Substitutions in a minibinder against a Patescibacteria four-helix bundle

The target was a four-helix bundle protein from the Patescibacteria group, possibly one domain of a longer chain. Its site was a largely helical surface, with small and nonpolar residues in the middle and charged ones around the edge.

Target sequence: MFRFEELIVYQDALDLIDSVYNYTRKWPREELFGLTDQFKRASVSIALNIAEGTSRGTKEFLHFLDLARGSCYECVAVITIAKRRQLIDEKEFLECSEQIEKIARKISALKKSLRSTMNDERSTINHKL

Starting binder, 81 residues: SDEEKKRLLAEAKAALARARAKHKARVDADGGGDEDKKRNKFTKEMLDAYQEIIDKFEKNPNVDEDDIESLIRSIIRFAAQ

Folding the sequences together gives this model.
Amino acid sequence: MFRFEELIVYQDALDLIDSVYNYTRKWPREELFGLTDQFKRASVSIALNIAEGTSRGTKEFLHFLDLARGSCYECVAVITIAKRRQLIDEKEFLECSEQIEKIARKISALKKSLRSTMNDERSTINHKL
Amino acid sequence: SDEEKKRLLAEAKAALARARAKHKARVDADGGGDEDKKRNKFTKEMLDAYQEIIDKFEKNPNVDEDDIESLIRSIIRFAAQ
């Protein structure tokens, strides 16, 4: 099992991908190469950046975590449009928003932990959140 | 700090303004085909969504610097596509 598979935030990102595919399954086909594609790509990017970062030194890991957090906000932009187009209802919007926010908060906590490790002159440590 | 948050919000607005300018230049250069029109509409909708998020951040004192930095990165990344 790769180290990143043990990260809770990585598992949360995989759950978000599943949610995104479930939400978009019923969306009109005209959204397929616009909003649906963007949503899927942004959600996958979160997980991929977390995973790639675990194979790097601490400074690079922080950079990949920044990219993952940016993709979280891209997902927020997408669900904002989806709600305005009534592709998701208020309950779905709030649930998805909370799911994204949880990931973003866990990424921030991991970044803080990594920064503390750098300041201690100790080796970089990858831990489950 | 409050001053750093204000600076970051200004940076987010500037990033969005650059993204809108890039979009306008692309629209002005496009030939008006159906695929161009679809891409341009989608791009505008995303930029408007980013504006809505910035507006929410300005009204919420609990938004931290990391939230604003993440928003900036999202805007820049989208605009680079």

The binder's second helix laid F42, M46, A49, Y50, I53 and F57 across the target, from G34 and L35 over I81 and A77 to Y73. Its third helix made more polar contacts around target D66, R69 and G70. All structures and outcomes here were computed from models of the interface, and none was measured. Each step was compared with its parent, the best design up to that point.

The first step, R77→W/F78→I, came out far worse than the parent in predicted binding. Binder R77 had hydrogen-bonded to target S45, S71 and the backbone of L67, while binder F78 rested against target Q38. The variant could not be placed reliably on the target. Tryptophan may have suited that polar spot poorly, but the lost phenyl ring could also have mattered.

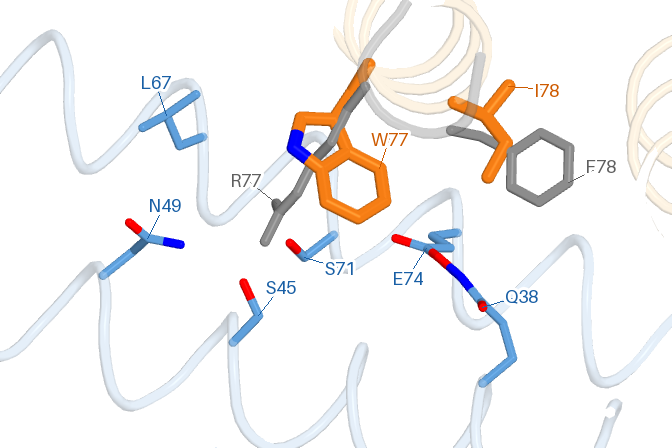
Binder R77→W/F78→I near target Q38, S45, L67 and S71, with old side chains in gray, new ones in orange and target residues in blue. These views use one predicted model apiece and draw its polar contacts as dashes; the description keeps to bonds found in a majority of the models.

After A49→H, the binder showed a large loss in predicted affinity. Binder A49 had fitted against target A77, T80 and I81, and with histidine no dependable arrangement emerged. Probably the helices approached too closely here to accommodate a polar ring in place of a methyl group.

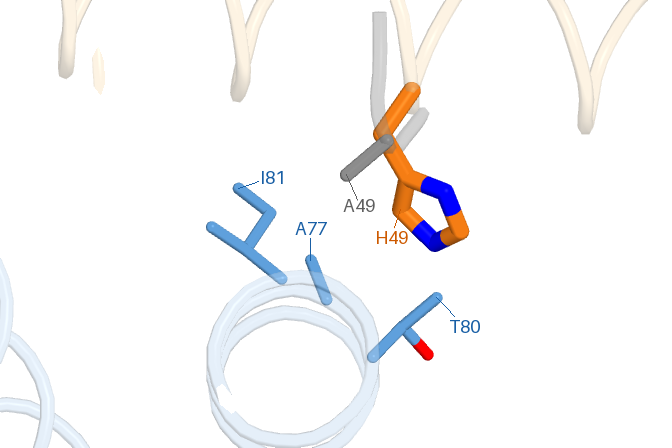
Binder A49→H beside target A77, T80 and I81.

For S70→L, modelled binding deteriorated sharply. Binder S70 had hydrogen-bonded to target R69 and sat against both R69 and Y73. The leucine complex was too uncertain to inspect, but losing the hydroxyl and adding bulk between those long side chains were both plausible causes.

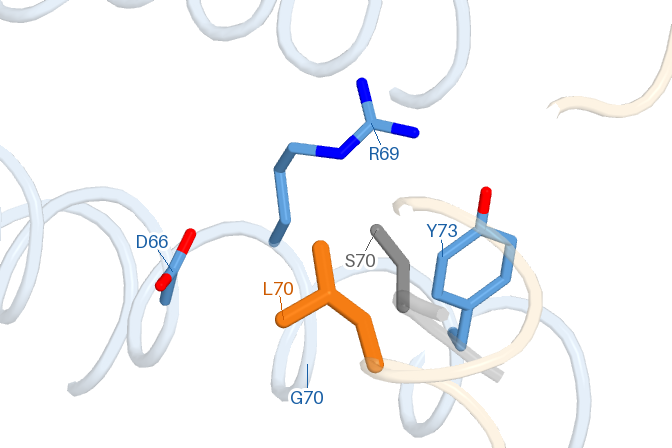
Binder S70→L with target D66, R69, G70 and Y73.

The I53→F variant was predicted to bind less strongly than the parent. Phenylalanine touched target V76 and A77, as isoleucine had, but binder A49 lost its contact with target T80. The larger ring may have propped the helix up, loosening the packing a turn away.

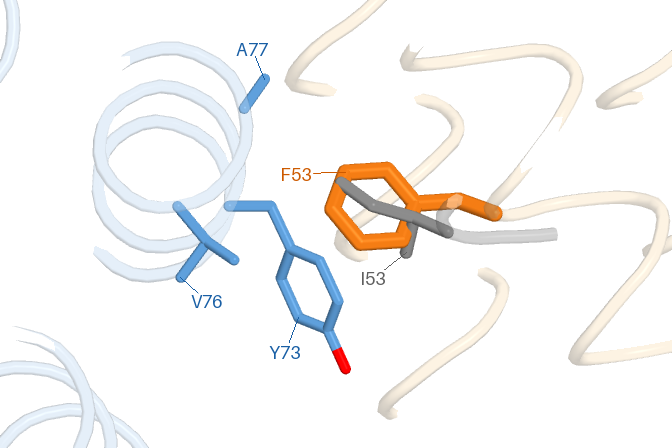
Binder I53→F next to target Y73, V76 and A77.

Next came F57→Y/S70→D, which greatly diminished computed binding. Both original binder residues had leaned on target Y73, with S70 also bonding to target R69, and the variant found no convincing fit. An aspartate near an arginine can look attractive, but a carboxylate needs room and is costly to strip of water. Its effect could not be separated from that of the added tyrosine hydroxyl.

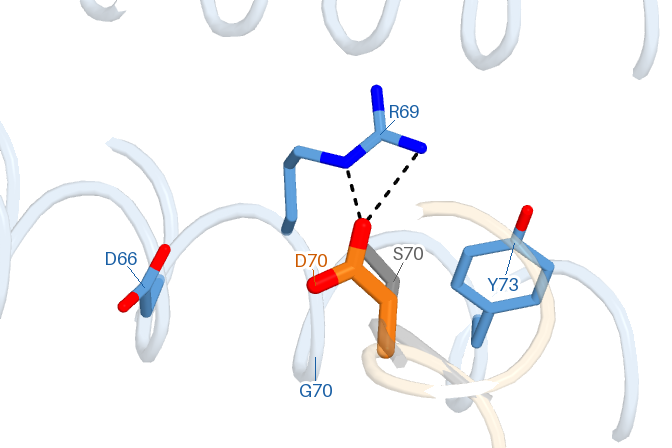
Binder S70→D among target D66, R69, G70 and Y73.

Y50→V/E52→S was dropped, with far weaker binding predicted. Binder Y50 had covered target A77, and binder E52 had formed a salt bridge with target R84. The new contacts were unresolved. Shortening both side chains presumably gave up those interactions, and valine and serine are also modest helix formers.

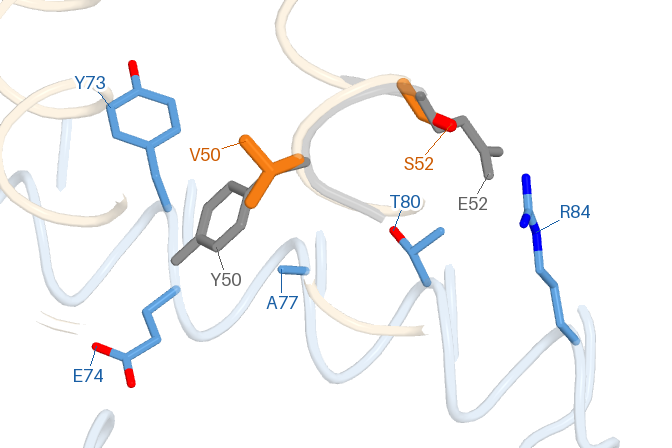
Binder Y50→V/E52→S near target A77, T80 and R84.

Against the parent, Y50→R/S74→T was computed to be far worse. Besides the contact of binder Y50 with target A77, this step involved binder S74, which had nestled against target G70 and Y73 and hydrogen-bonded to the backbone at G70 and E74. No trustworthy complex resulted. A charge beside the nonpolar patch, an extra methyl against the target helix, or both could have been responsible.

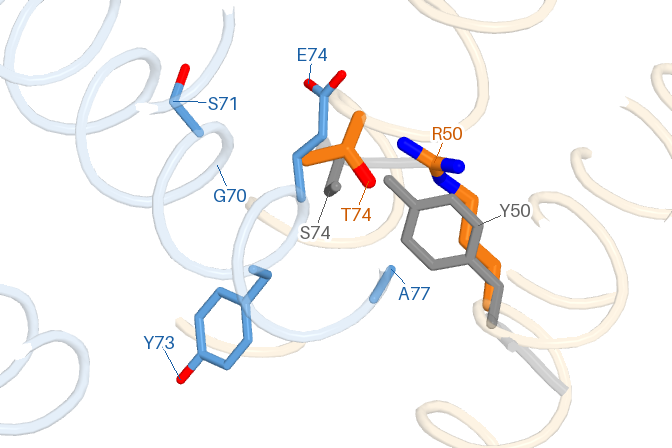
Binder Y50→R/S74→T with target G70, Y73, E74 and A77.

After R77→P, expected affinity fell below the parent's. Proline made no lasting target contact, so the arginine's hydrogen bonds to target S45, S71 and L67 disappeared. Further away, binder D66 lost its packing and salt bridge with target R69, though it also escaped the like charge of target D66. Since proline disrupts helical hydrogen bonding, it may have changed how the whole third helix sat.

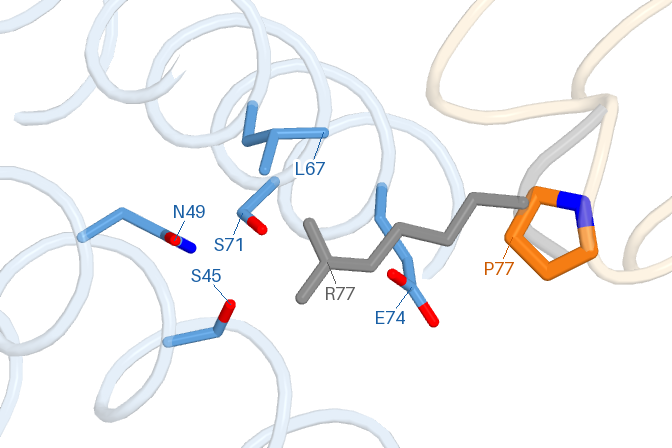
Binder R77→P near target S45, L67 and S71.

With E45→I, predicted binding deteriorated greatly. Binder E45 had lain against target I81 while its carboxylate paired with target R85. The variant's position on the target was uncertain. Isoleucine could in principle supply the nonpolar contact but never the salt bridge, which suggested that the charge mattered at this edge.

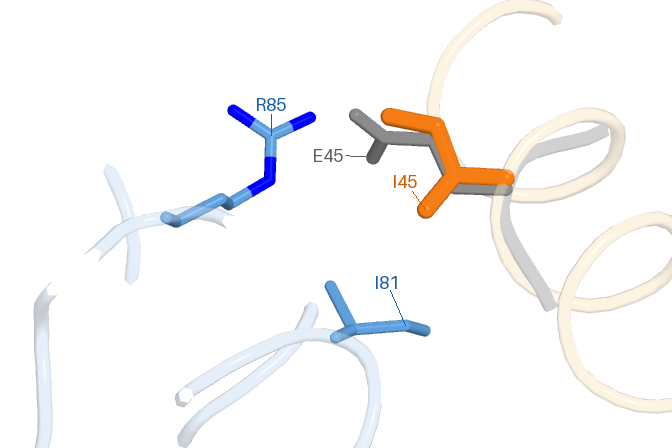
Binder E45→I beside target I81 and R85.

The D64→M/L71→A variant was predicted to bind far more strongly than the parent, which until then had remained the starting design. Binder position 64, in a loop, made no consistent target contact as either residue. Binder L71 had only grazed target Y73, whereas the smaller A71 packed against it, and binder I53 now reached that ring too. Trimming the leucine may have let the tyrosine settle between the binder's helices, although neither substitution was tested alone. Both were carried forward in the new parent.

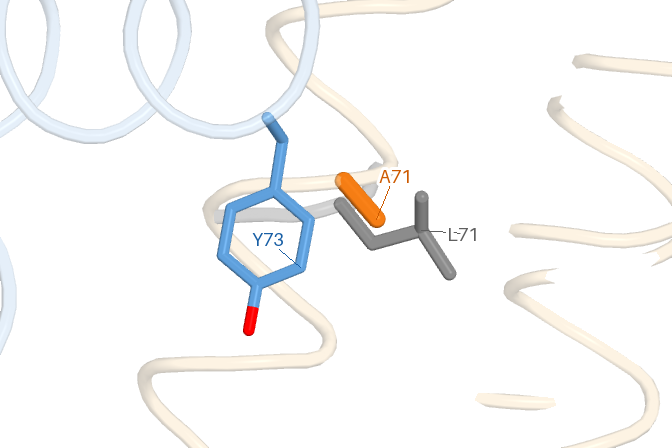
Binder L71→A next to target Y73.

Y50→N was examined on that background, and it greatly diminished modelled binding. The binder tyrosine had rested on target A77, while the asparagine variant gave no reliable complex. This single substitution showed that position 50 mattered in itself, perhaps because a short amide could not replace the ring's broad packing surface.

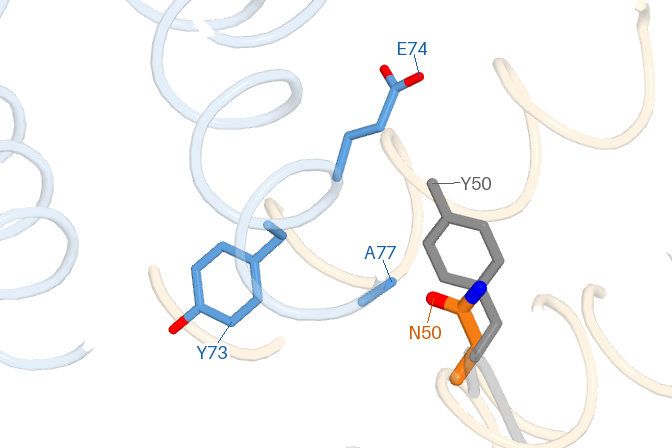
Binder Y50→N with target Y73, E74 and A77.

Y50→E/E52→R was discarded, its computed binding being far poorer. The parent had binder Y50 on target A77 and binder E52 paired with target R84, and the variant's own contacts could not be established. Arginine would be expected to repel target R84, but losing the tyrosine might have sufficed, since every variant lacking it had fared badly.

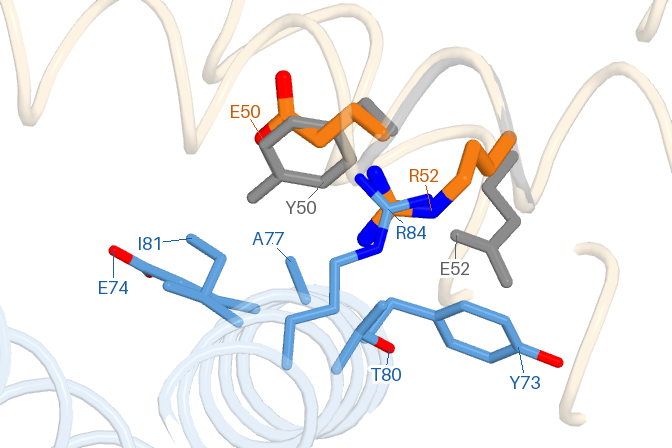
Binder Y50→E/E52→R, laid onto the parent's pose, near target E74, A77 and R84.

M46→L ranked far below the parent in predicted binding. Binder M46 had packed against target A77, V78 and I81. Leucine kept A77 and I81 and picked up target Q38, but no longer touched V78. The slender, flexible methionine apparently reached where a branched chain of similar size could not.

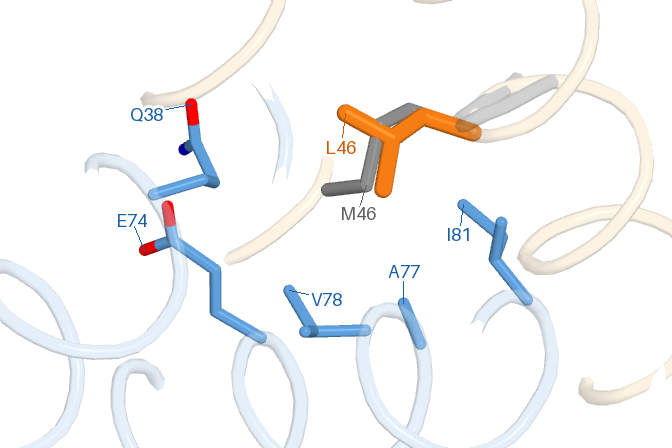
Binder M46→L among target Q38, A77, V78 and I81.

After F42→A, the binder showed a loss in modelled affinity. The phenyl ring had covered target G34, L35 and Q38, and alanine held no regular contact with the target. Binder M46 gained a contact with target Q38, which seemingly did not make up for leaving this end of the site uncovered.

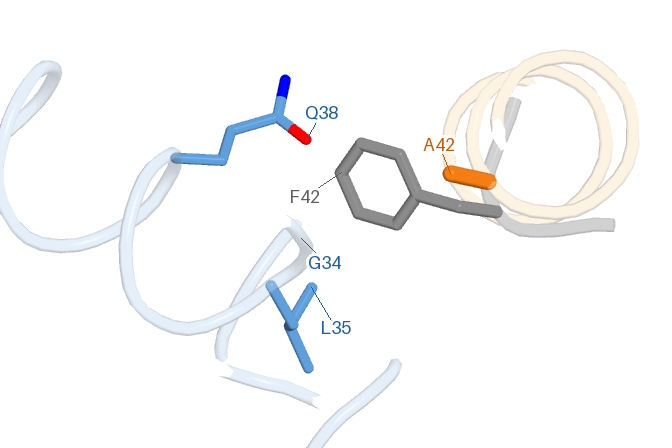
Binder F42→A beside target G34, L35 and Q38.

For D66→N/S74→K, expected binding deteriorated severely. Binder D66 had formed salt bridges with target R69 and K111 and a hydrogen bond to target S108, and had also held R69 through packing and a backbone hydrogen bond. Binder S74 had sat directly over target G70. The variant had no well-defined binding mode. Neutralizing the aspartate and putting a long lysine into a close approach were both likely liabilities.

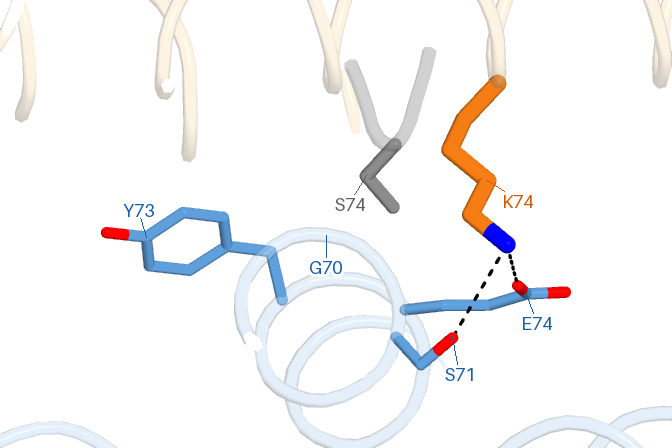
Binder S74→K with target G70, S71, Y73 and E74.

The F42→L variant was predicted to bind more strongly than the parent. Leucine kept the contact with target G34 and gave up L35 and Q38, while binder M46 took up Q38. That methionine contact had also appeared with alanine, so it could not explain the gain alone. A medium-sized nonpolar residue may have fitted the target loop more comfortably while still reaching it, though the contacts left the reason open. This variant became the parent.

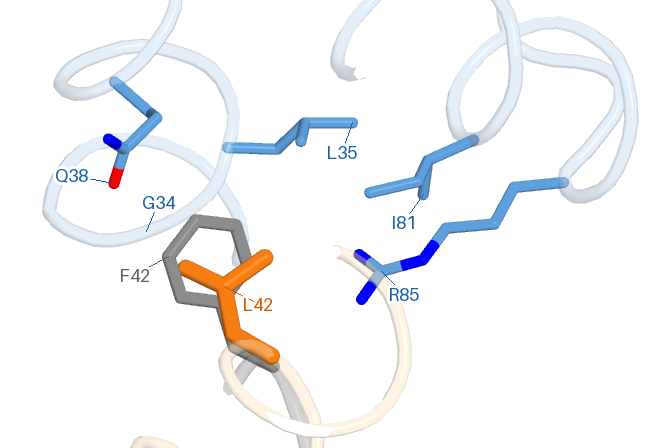
Binder F42→L near target G34, L35 and Q38.

Then S74→I was examined, and it diminished computed binding. Isoleucine packed against target G70 and E74, but the serine's hydrogen bonds and its contact with target Y73 were gone. Binder Y50 gained a contact with target E74, while binder D66 lost its packing and backbone hydrogen bond with target R69 and its bond to target S108. The branched side chain probably wedged the helices apart, and serine was retained.

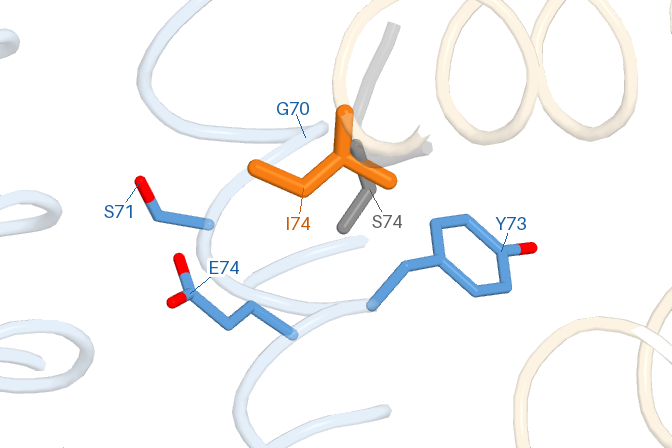
Binder S74→I beside target G70, Y73 and E74.

The best design overall carried F42→L/D64→M/L71→A. Its interface was modelled with confidence, and it was predicted to bind far better than the start.

Final binder: SDEEKKRLLAEAKAALARARAKHKARVDADGGGDEDKKRNKLTKEMLDAYQEIIDKFEKNPNVMEDDIESAIRSIIRFAAQ

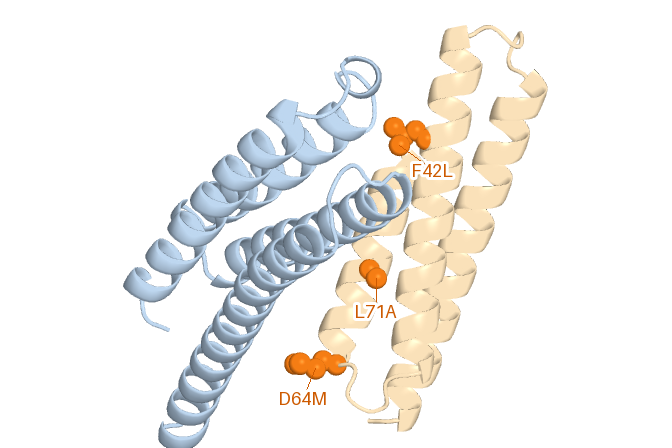
The whole final complex, with the target in pale blue, the binder in pale orange and the side chains from F42→L/D64→M/L71→A as orange spheres.

Taken together, the predictions favored a closely fitted nonpolar strip over target Y73, V76, A77, V78 and I81. On the binder, that meant methionine at 46, a small alanine at 49, tyrosine at 50 and isoleucine at 53, with leucine preferred to phenylalanine or alanine at 42. Around target G70 and Y73 they favored small binder residues: hydrogen-bonding serines at 70 and 74, and alanine at 71, which was only tested together with methionine at 64.

At the edges, the predictions favored keeping binder E45, E52 and D66 opposite target R85, R84 and R69 with K111, respectively, although only E45 was tested alone. Binder R77 was preferable to proline early on, but had no steady target contact in the final model. The changes to avoid were added bulk where the helices met closely, loss of the ring at binder position 50, removal or reversal of those acidic charges, and proline in a contact helix.